User: What is the target?

Model: It is a T6SS transcription factor RovC-like DNA binding domain-containing protein from Hyphomicrobiales, possibly just one domain of it.

User: The target sequence is MTPQQRRRFRLMMQAADGHSNGASYRDIAIALYGSKRVAADPWKTSALRDAVIGLVEGATAMIGGGYLQILRHRRRS

The starting nanobody is QVQLQESGGGLVQPGGSLRLSCAASGSGFSLMAFGWYRQPPGKQREWVATITRRSETDYADSVKGRFAISRDNAKNTVYLQMNDLKPEDTAVYYCNAVYEADESWGQGTQVTVSS

Co-folded model of the target and the binder:
Amino acid sequence: MTPQQRRRFRLMMQAADGHSNGASYRDIAIALYGSKRVAADPWKTSALRDAVIGLVEGATAMIGGGYLQILRHRRRS
Amino acid sequence: QVQLQESGGGLVQPGGSLRLSCAASGSGFSLMAFGWYRQPPGKQREWVATITRRSETDYADSVKGRFAISRDNAKNTVYLQMNDLKPEDTAVYYCNAVYEADESWGQGTQVTVSS
Repeated sequence: MTPQQRRRFRLMMQAADGHSNGASYRDIAIALYGSKRVAADPWKTSALRDAVIGLVEGATAMIGGGYLQILRHRRRS
Repeated sequence: QVQLQESGGGLVQPGGSLRLSCAASGSGFSLMAFGWYRQPPGKQREWVATITRRSETDYADSVKGRFAISRDNAKNTVYLQMNDLKPEDTAVYYCNAVYEADESWGQGTQVTVSS
């Protein structure tokens, strides 16, 4: 796993954790890009909002896939 | 990390048209959202248009009906078609890509609208 992949994984987990604890996508975007950057765009169709949605969706899929892999691994060992 | 290169800028008369291109290098183009921004002389950079991963678009009020953002995932390129250009559209135009927590900017292309 490259350093870049580790950073991305960490950010995905942080975004998913924030979302599951009730943080809005806008709150997550502010944490990732800064409040000034987020305020520069209309939020509803913002590229930043679209990216955060994708990040949270990707993290959810990775957690689910990783959990299933752990269960399969235990059955085989 | 994506690298962005804008092209298509130039000098044009009021009422004219230009098409800007933003070529993206690297993987994952279809997973990115893109935007066009501009910086008029002596002013702060301002948002112009956005296109999402699903090709949904939005525009600043000042350019609605005159500008059209589009993307070609096969060519890894984003376009900004600019019609009915006005002197106030004079600016350096920047392409922006957002992929997860990463944001990338091009170097910009100059658009000058003058008689």

Where is the site?

Model: It spans target helix residues including R8, L11, L32, Y33, R37 and A47 to A51, plus loop residues D41, P42 and T45. Numbering is sequential along each chain, not by an antibody scheme. All structures and outcomes are computed rather than measured, with each effect resting on a prediction model's score for the interface.

User: The first step swaps binder residues in CDR1 and CDR3: F34I and E103M. What happens?

Model: The pair is expected to hurt. F34 only grazes target A47, but E103 makes a salt bridge with target R37 that neutral methionine cannot keep. The variant has no reliable placement, so its new contacts are unknown.

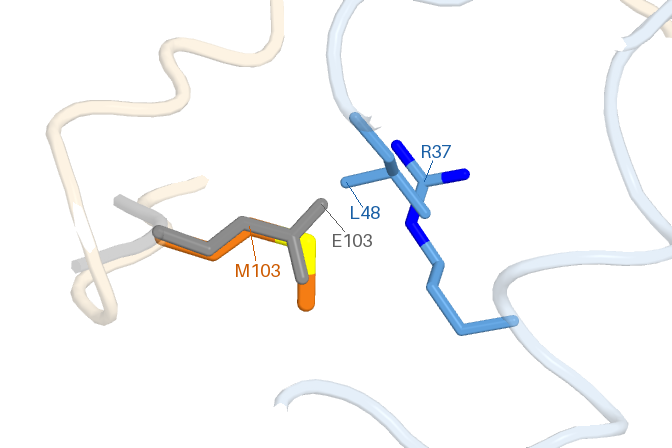
E103M near target R37 and L48, with the old side chain gray, the new one orange and target residues blue. Each close-up shows one of several predicted models, with close polar atoms joined by dashes; only those that persist from model to model count as bonds in the text.

User: What about E100K and D102Y in CDR3?

Model: They come out about level, so the start remains the incumbent, the best design so far. Salt bridges to target R8 and R7 disappear. K100 keeps the backbone hydrogen bond to target Y33 and the contact with L55, while Y102 rests against R8. Those bridges seem dispensable here.

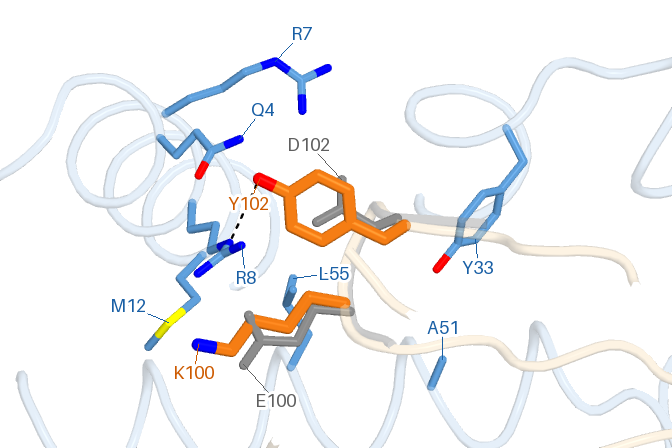
E100K and D102Y near target R7, R8, Y33 and L55.

User: And A33G in CDR1 with A101F?

Model: That is inferior by the score, with no dependable pose. Binder A33 sits against target A47 and D50, and A101 against L11 and L32. Glycine removes a methyl group, while phenylalanine may be too bulky.

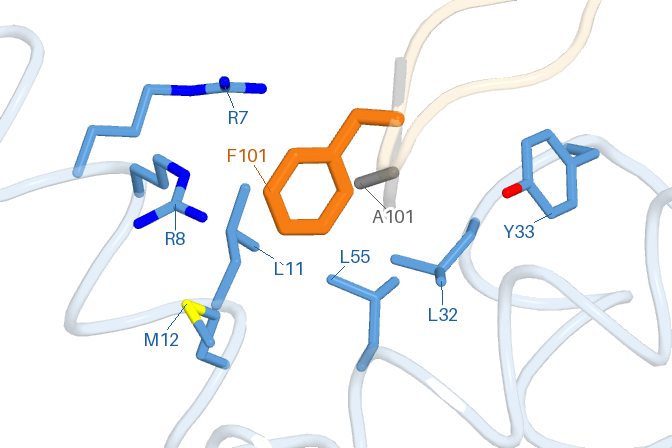
A101F near target L11, L32 and Y33.

User: How do T52S in CDR2 and Y99N fare?

Model: They come out behind, and the placement is uncertain. Binder T52 touches target D50, while Y99 only brushes R8. Such modest contacts don't explain the loss.

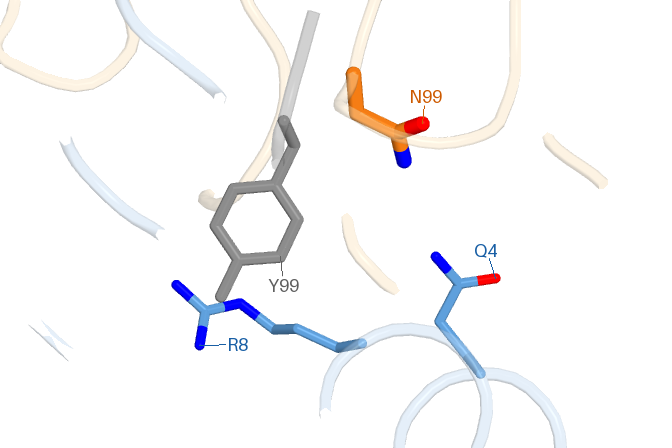
Y99N near target Q4 and R8.

User: What do R53N and D58Q in CDR2 do?

Model: The variant is predicted to bind more weakly and lacks a settled pose. Binder R53 holds target D50 through a salt bridge and hydrogen bonds, and D58 lies against T45. Losing arginine's charge is a plausible cause, though it isn't isolated.

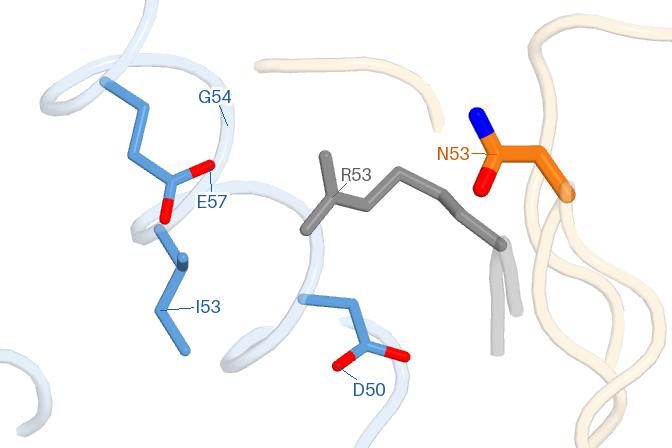
R53N near target D50, I53, G54 and E57.

User: T50I with T52N?

Model: This step is expected to hurt, leaving no trustworthy pose. Binder T50 nestles against target T45 and A47, and T52 against D50. Isoleucine adds bulk and removes a hydroxyl, which may suit that spot poorly.

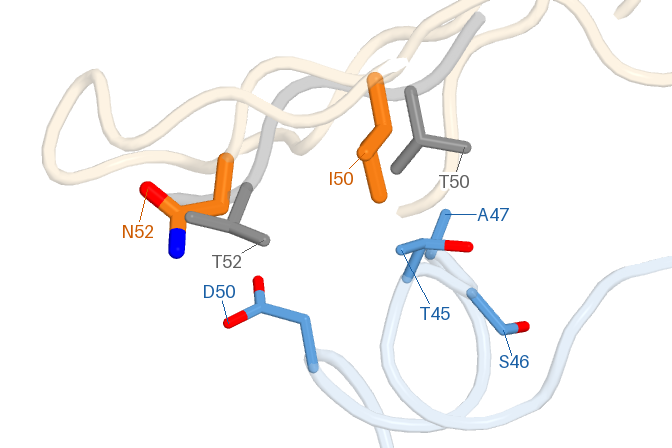
T50I and T52N near target T45, A47 and D50.

User: V98M with E103Q?

Model: The pair is inferior by the score, and its position is unresolved. Binder V98 fills a hydrophobic patch of target Y33, A47, L48 and A51. Methionine may be too long for it, and glutamine lacks the charge to pair with R37.

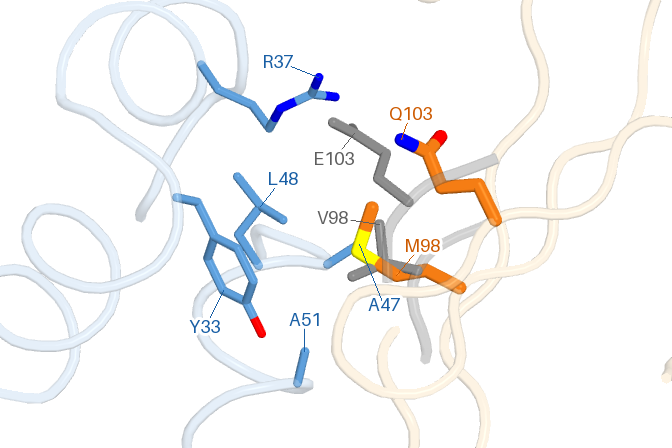
V98M and E103Q near target Y33, R37, A47, L48 and A51.

User: Y99F with E103M?

Model: It comes out behind, without a credible placement. Binder position 99, at the edge of the interface, loses only a hydroxyl, so suspicion falls on the missing salt bridge to target R37.

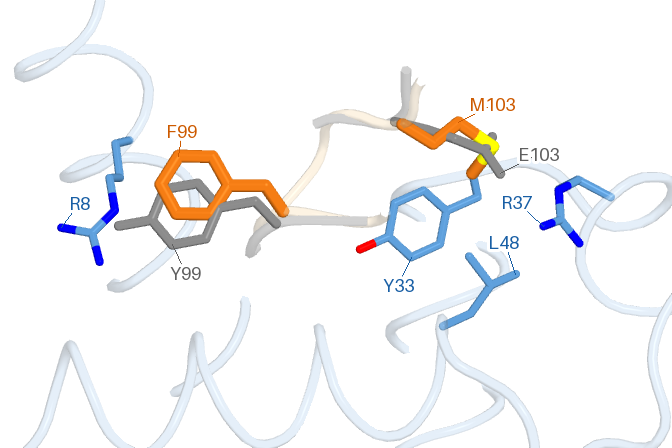
Y99F and E103M near target R8, Y33 and R37.

User: And N96S with E103M?

Model: Weaker binding is predicted, with no firm pose. Binder N96, in CDR3, hardly reaches target R37. E103M has now lost with three different partners, which suggests that the acid matters.

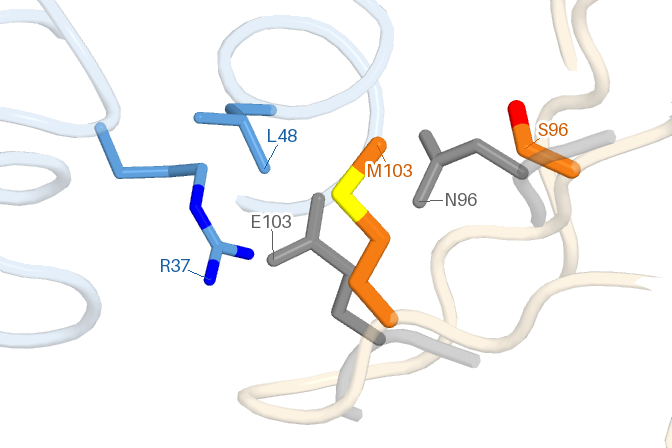
N96S and E103M near target R37 and L48.

User: What about E100Q and A101V?

Model: They come out ahead and make the new incumbent. Q100 keeps the backbone hydrogen bond to target Y33 but gives up R8 and L55. V101 touches both of those, as well as L11 and L32, so it may fill this largely hydrophobic patch better than alanine. Binder D102 gains a salt bridge to target R8, and binder R53 one to E57. Neither swap can claim the credit alone.

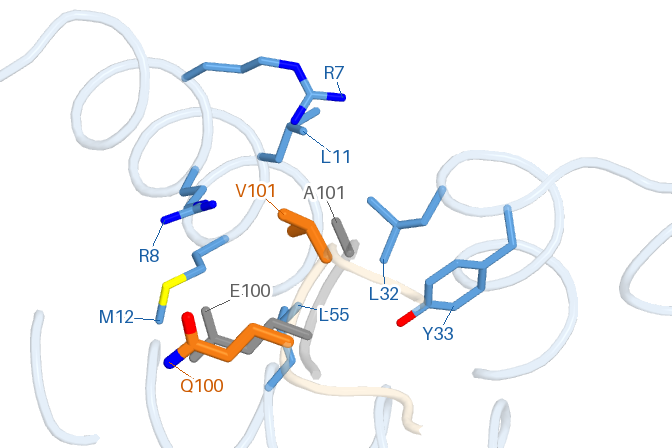
E100Q and A101V near target R8, L11, L32, Y33 and L55.

User: V98L with E103D, on that design?

Model: The result is far inferior by the score, and cannot be placed reliably. Both swaps are conservative, but leucine may crowd the patch around target A47 and L48, and the shorter aspartate may fall short of R37.

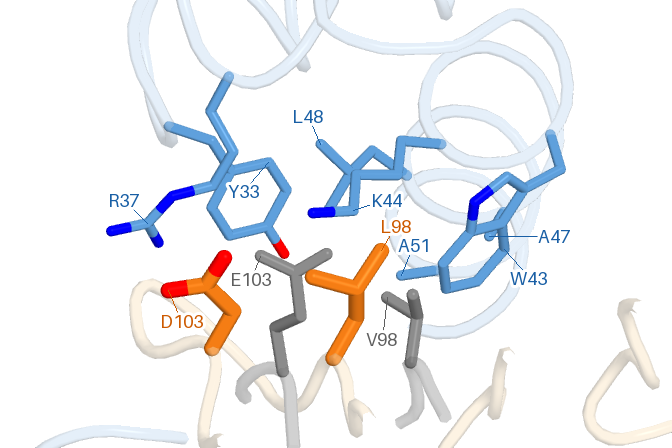
V98L and E103D near target Y33, R37, A47 and L48.

User: T52S with D58Y?

Model: This variant is predicted to bind more tightly and becomes the incumbent. S52 still touches target D50. Y58 stays against T45, without the hydrogen bond that D58 makes in the previous incumbent, and binder W47 and T50 gain contact with T45 too.

Closer packing there may outweigh the costs: binder N96 loses a hydrogen bond to target R37, V101 leaves L55, and binder E56 nears the like-charged D50. Since serine is tolerated here, Y99N looks the likelier cause of the earlier loss with T52S.

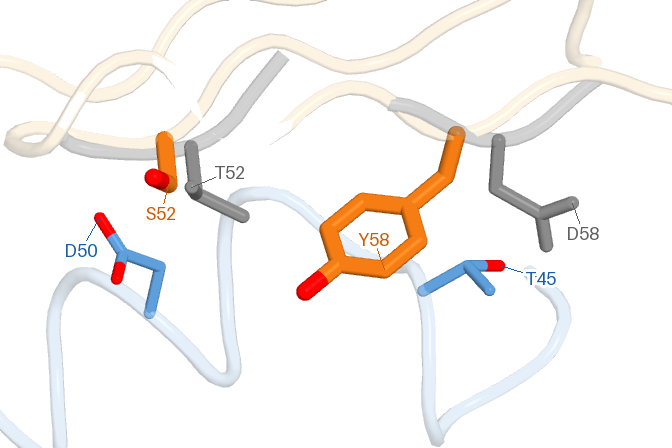
T52S and D58Y near target T45 and D50.

User: T50F with Y58W?

Model: They are expected to hurt badly, and no convincing pose emerges. In the incumbent, binder T50 hydrogen bonds to the backbone of target T45, which Y58 also touches. Phenylalanine has no hydroxyl to offer, and two larger side chains may overcrowd the loop.

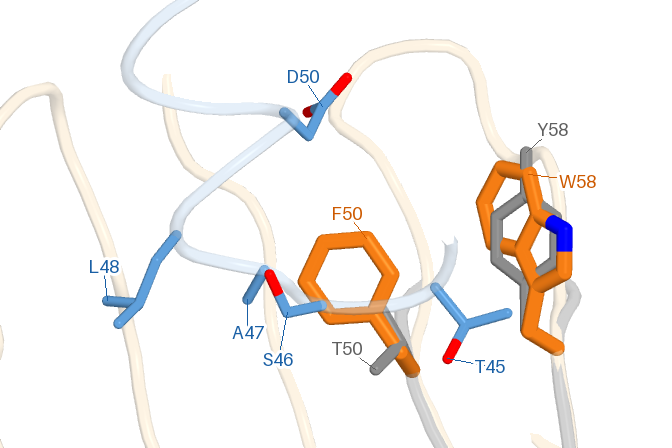
T50F and Y58W laid onto the earlier design's pose, near target T45, S46 and A47.

User: G28D in CDR1 with S52E?

Model: The pair is superior by the score and is carried forward. Binder position 28 has no lasting target contact before or after. E52 lies against target D50 as serine does, but brings a like charge close, while binder E56 no longer does so. These contacts don't explain the gain.

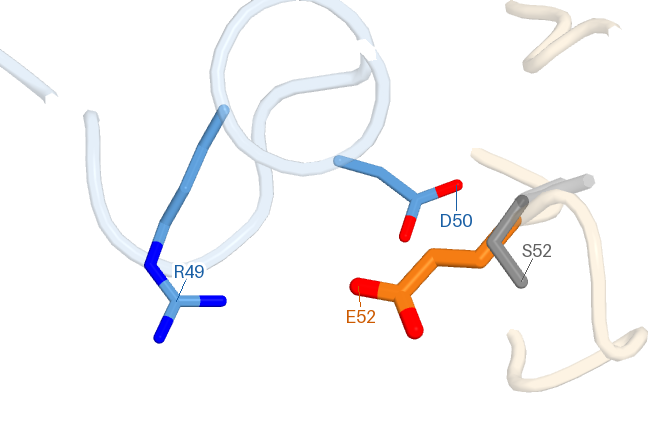
S52E near target R49 and D50.

User: E56R in CDR2 with V101G?

Model: That comes out behind. Binder position 56 has no consistent target contact either way. Glycine gives up valine's packing on target R8, L11 and L32, the likely cost. The backbone hydrogen bond to Y33 passes from binder Q100 to G101, and binder W105 loses touch with target R37.

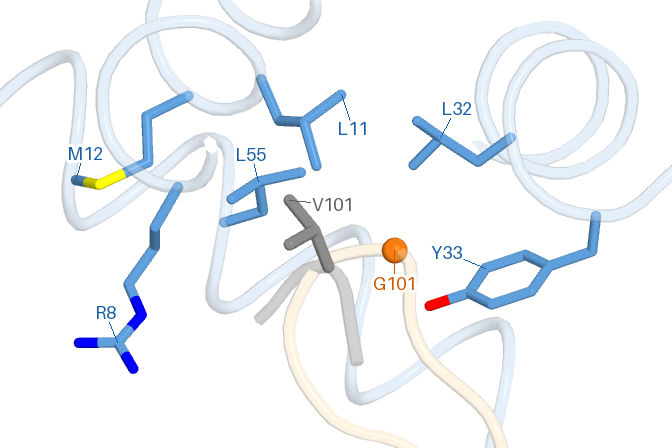
V101G near target R8, L11, L32 and Y33.

User: Y58D with N96K?

Model: Much weaker binding is predicted, with the placement in doubt. Restoring aspartate removes the ring from target T45. Binder N96 skims target R37 and A47, so lysine there could be repelled by the arginine.

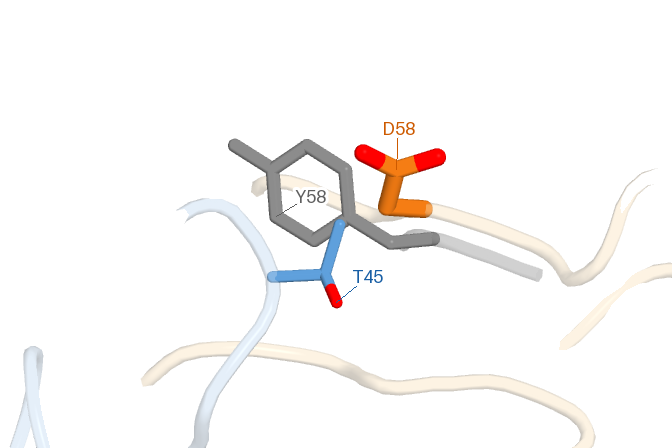
Y58D near target T45.

User: Y58F with E103P?

Model: It falls far behind in the prediction, and the binder adopts a different pose. F58 leaves target T45 for M1, Q5, R8, F9, M12 and M62, while P103 touches G65 instead of pairing with R37. Proline removes the charge and constrains the backbone, which may undo the original fit.

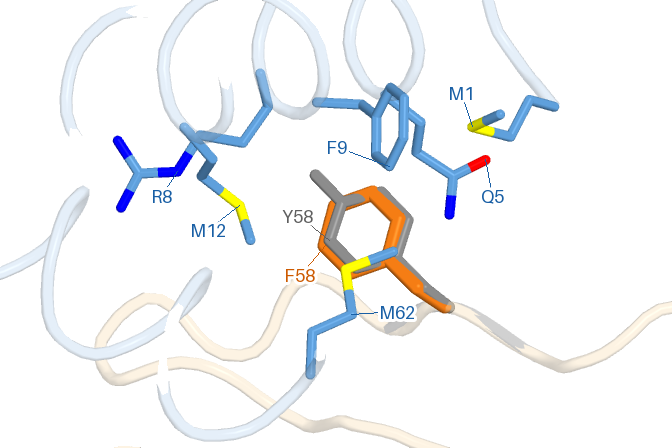
Y58F, with the old binder laid onto the new pose, near target M1, R8, F9 and M12.

User: V98L with Q100F?

Model: This is far inferior by the score, with no secure pose. Binder Q100 bonds to target Y33 through its backbone, which phenylalanine could in principle do too. V98L figures in two large losses, hinting that the patch by A47 and L48 has little spare room.

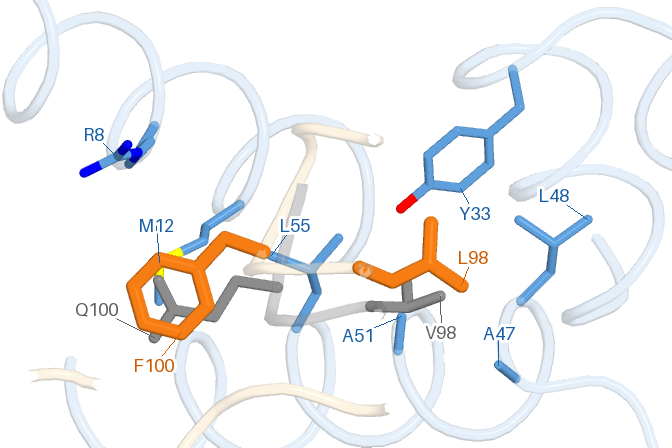
V98L and Q100F near target Y33, A47, L48 and L55.

User: Which design is best overall?

Model: The incumbent with G28D, T52E, D58Y, E100Q and A101V comes out far ahead of the start, with a confidently predicted interface.

Its sequence is QVQLQESGGGLVQPGGSLRLSCAASGSDFSLMAFGWYRQPPGKQREWVATIERRSETYYADSVKGRFAISRDNAKNTVYLQMNDLKPEDTAVYYCNAVYQVDESWGQGTQVTVSS

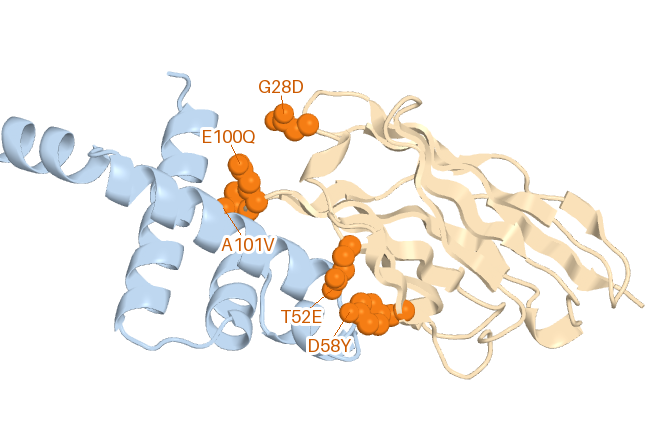
The final complex, with the target pale blue, the binder pale orange and side chains that differ from the start as orange spheres.

User: What does this target want from a binder?

Model: The predictions favor glutamate at binder position 103 for target R37, and arginine at 53 for D50. They favor compact hydrophobic side chains: valine at 98 against Y33, A47, L48 and A51, valine at 101 against R8, L11 and L32, and alanine at 33 against A47 and D50. The target's loop suits threonine at 50 and tyrosine at 58 around T45, supported by framework W47 on P42 and T45 and framework Y37 hydrogen bonding to R37 and D41.

Binder positions 52, 100 and 102 appear more permissive. The predictions argue against enlarging 50 or 98, glycine or phenylalanine at 101, and replacing R53 or E103. Every swap comes paired with another, so these single-position preferences remain inferences.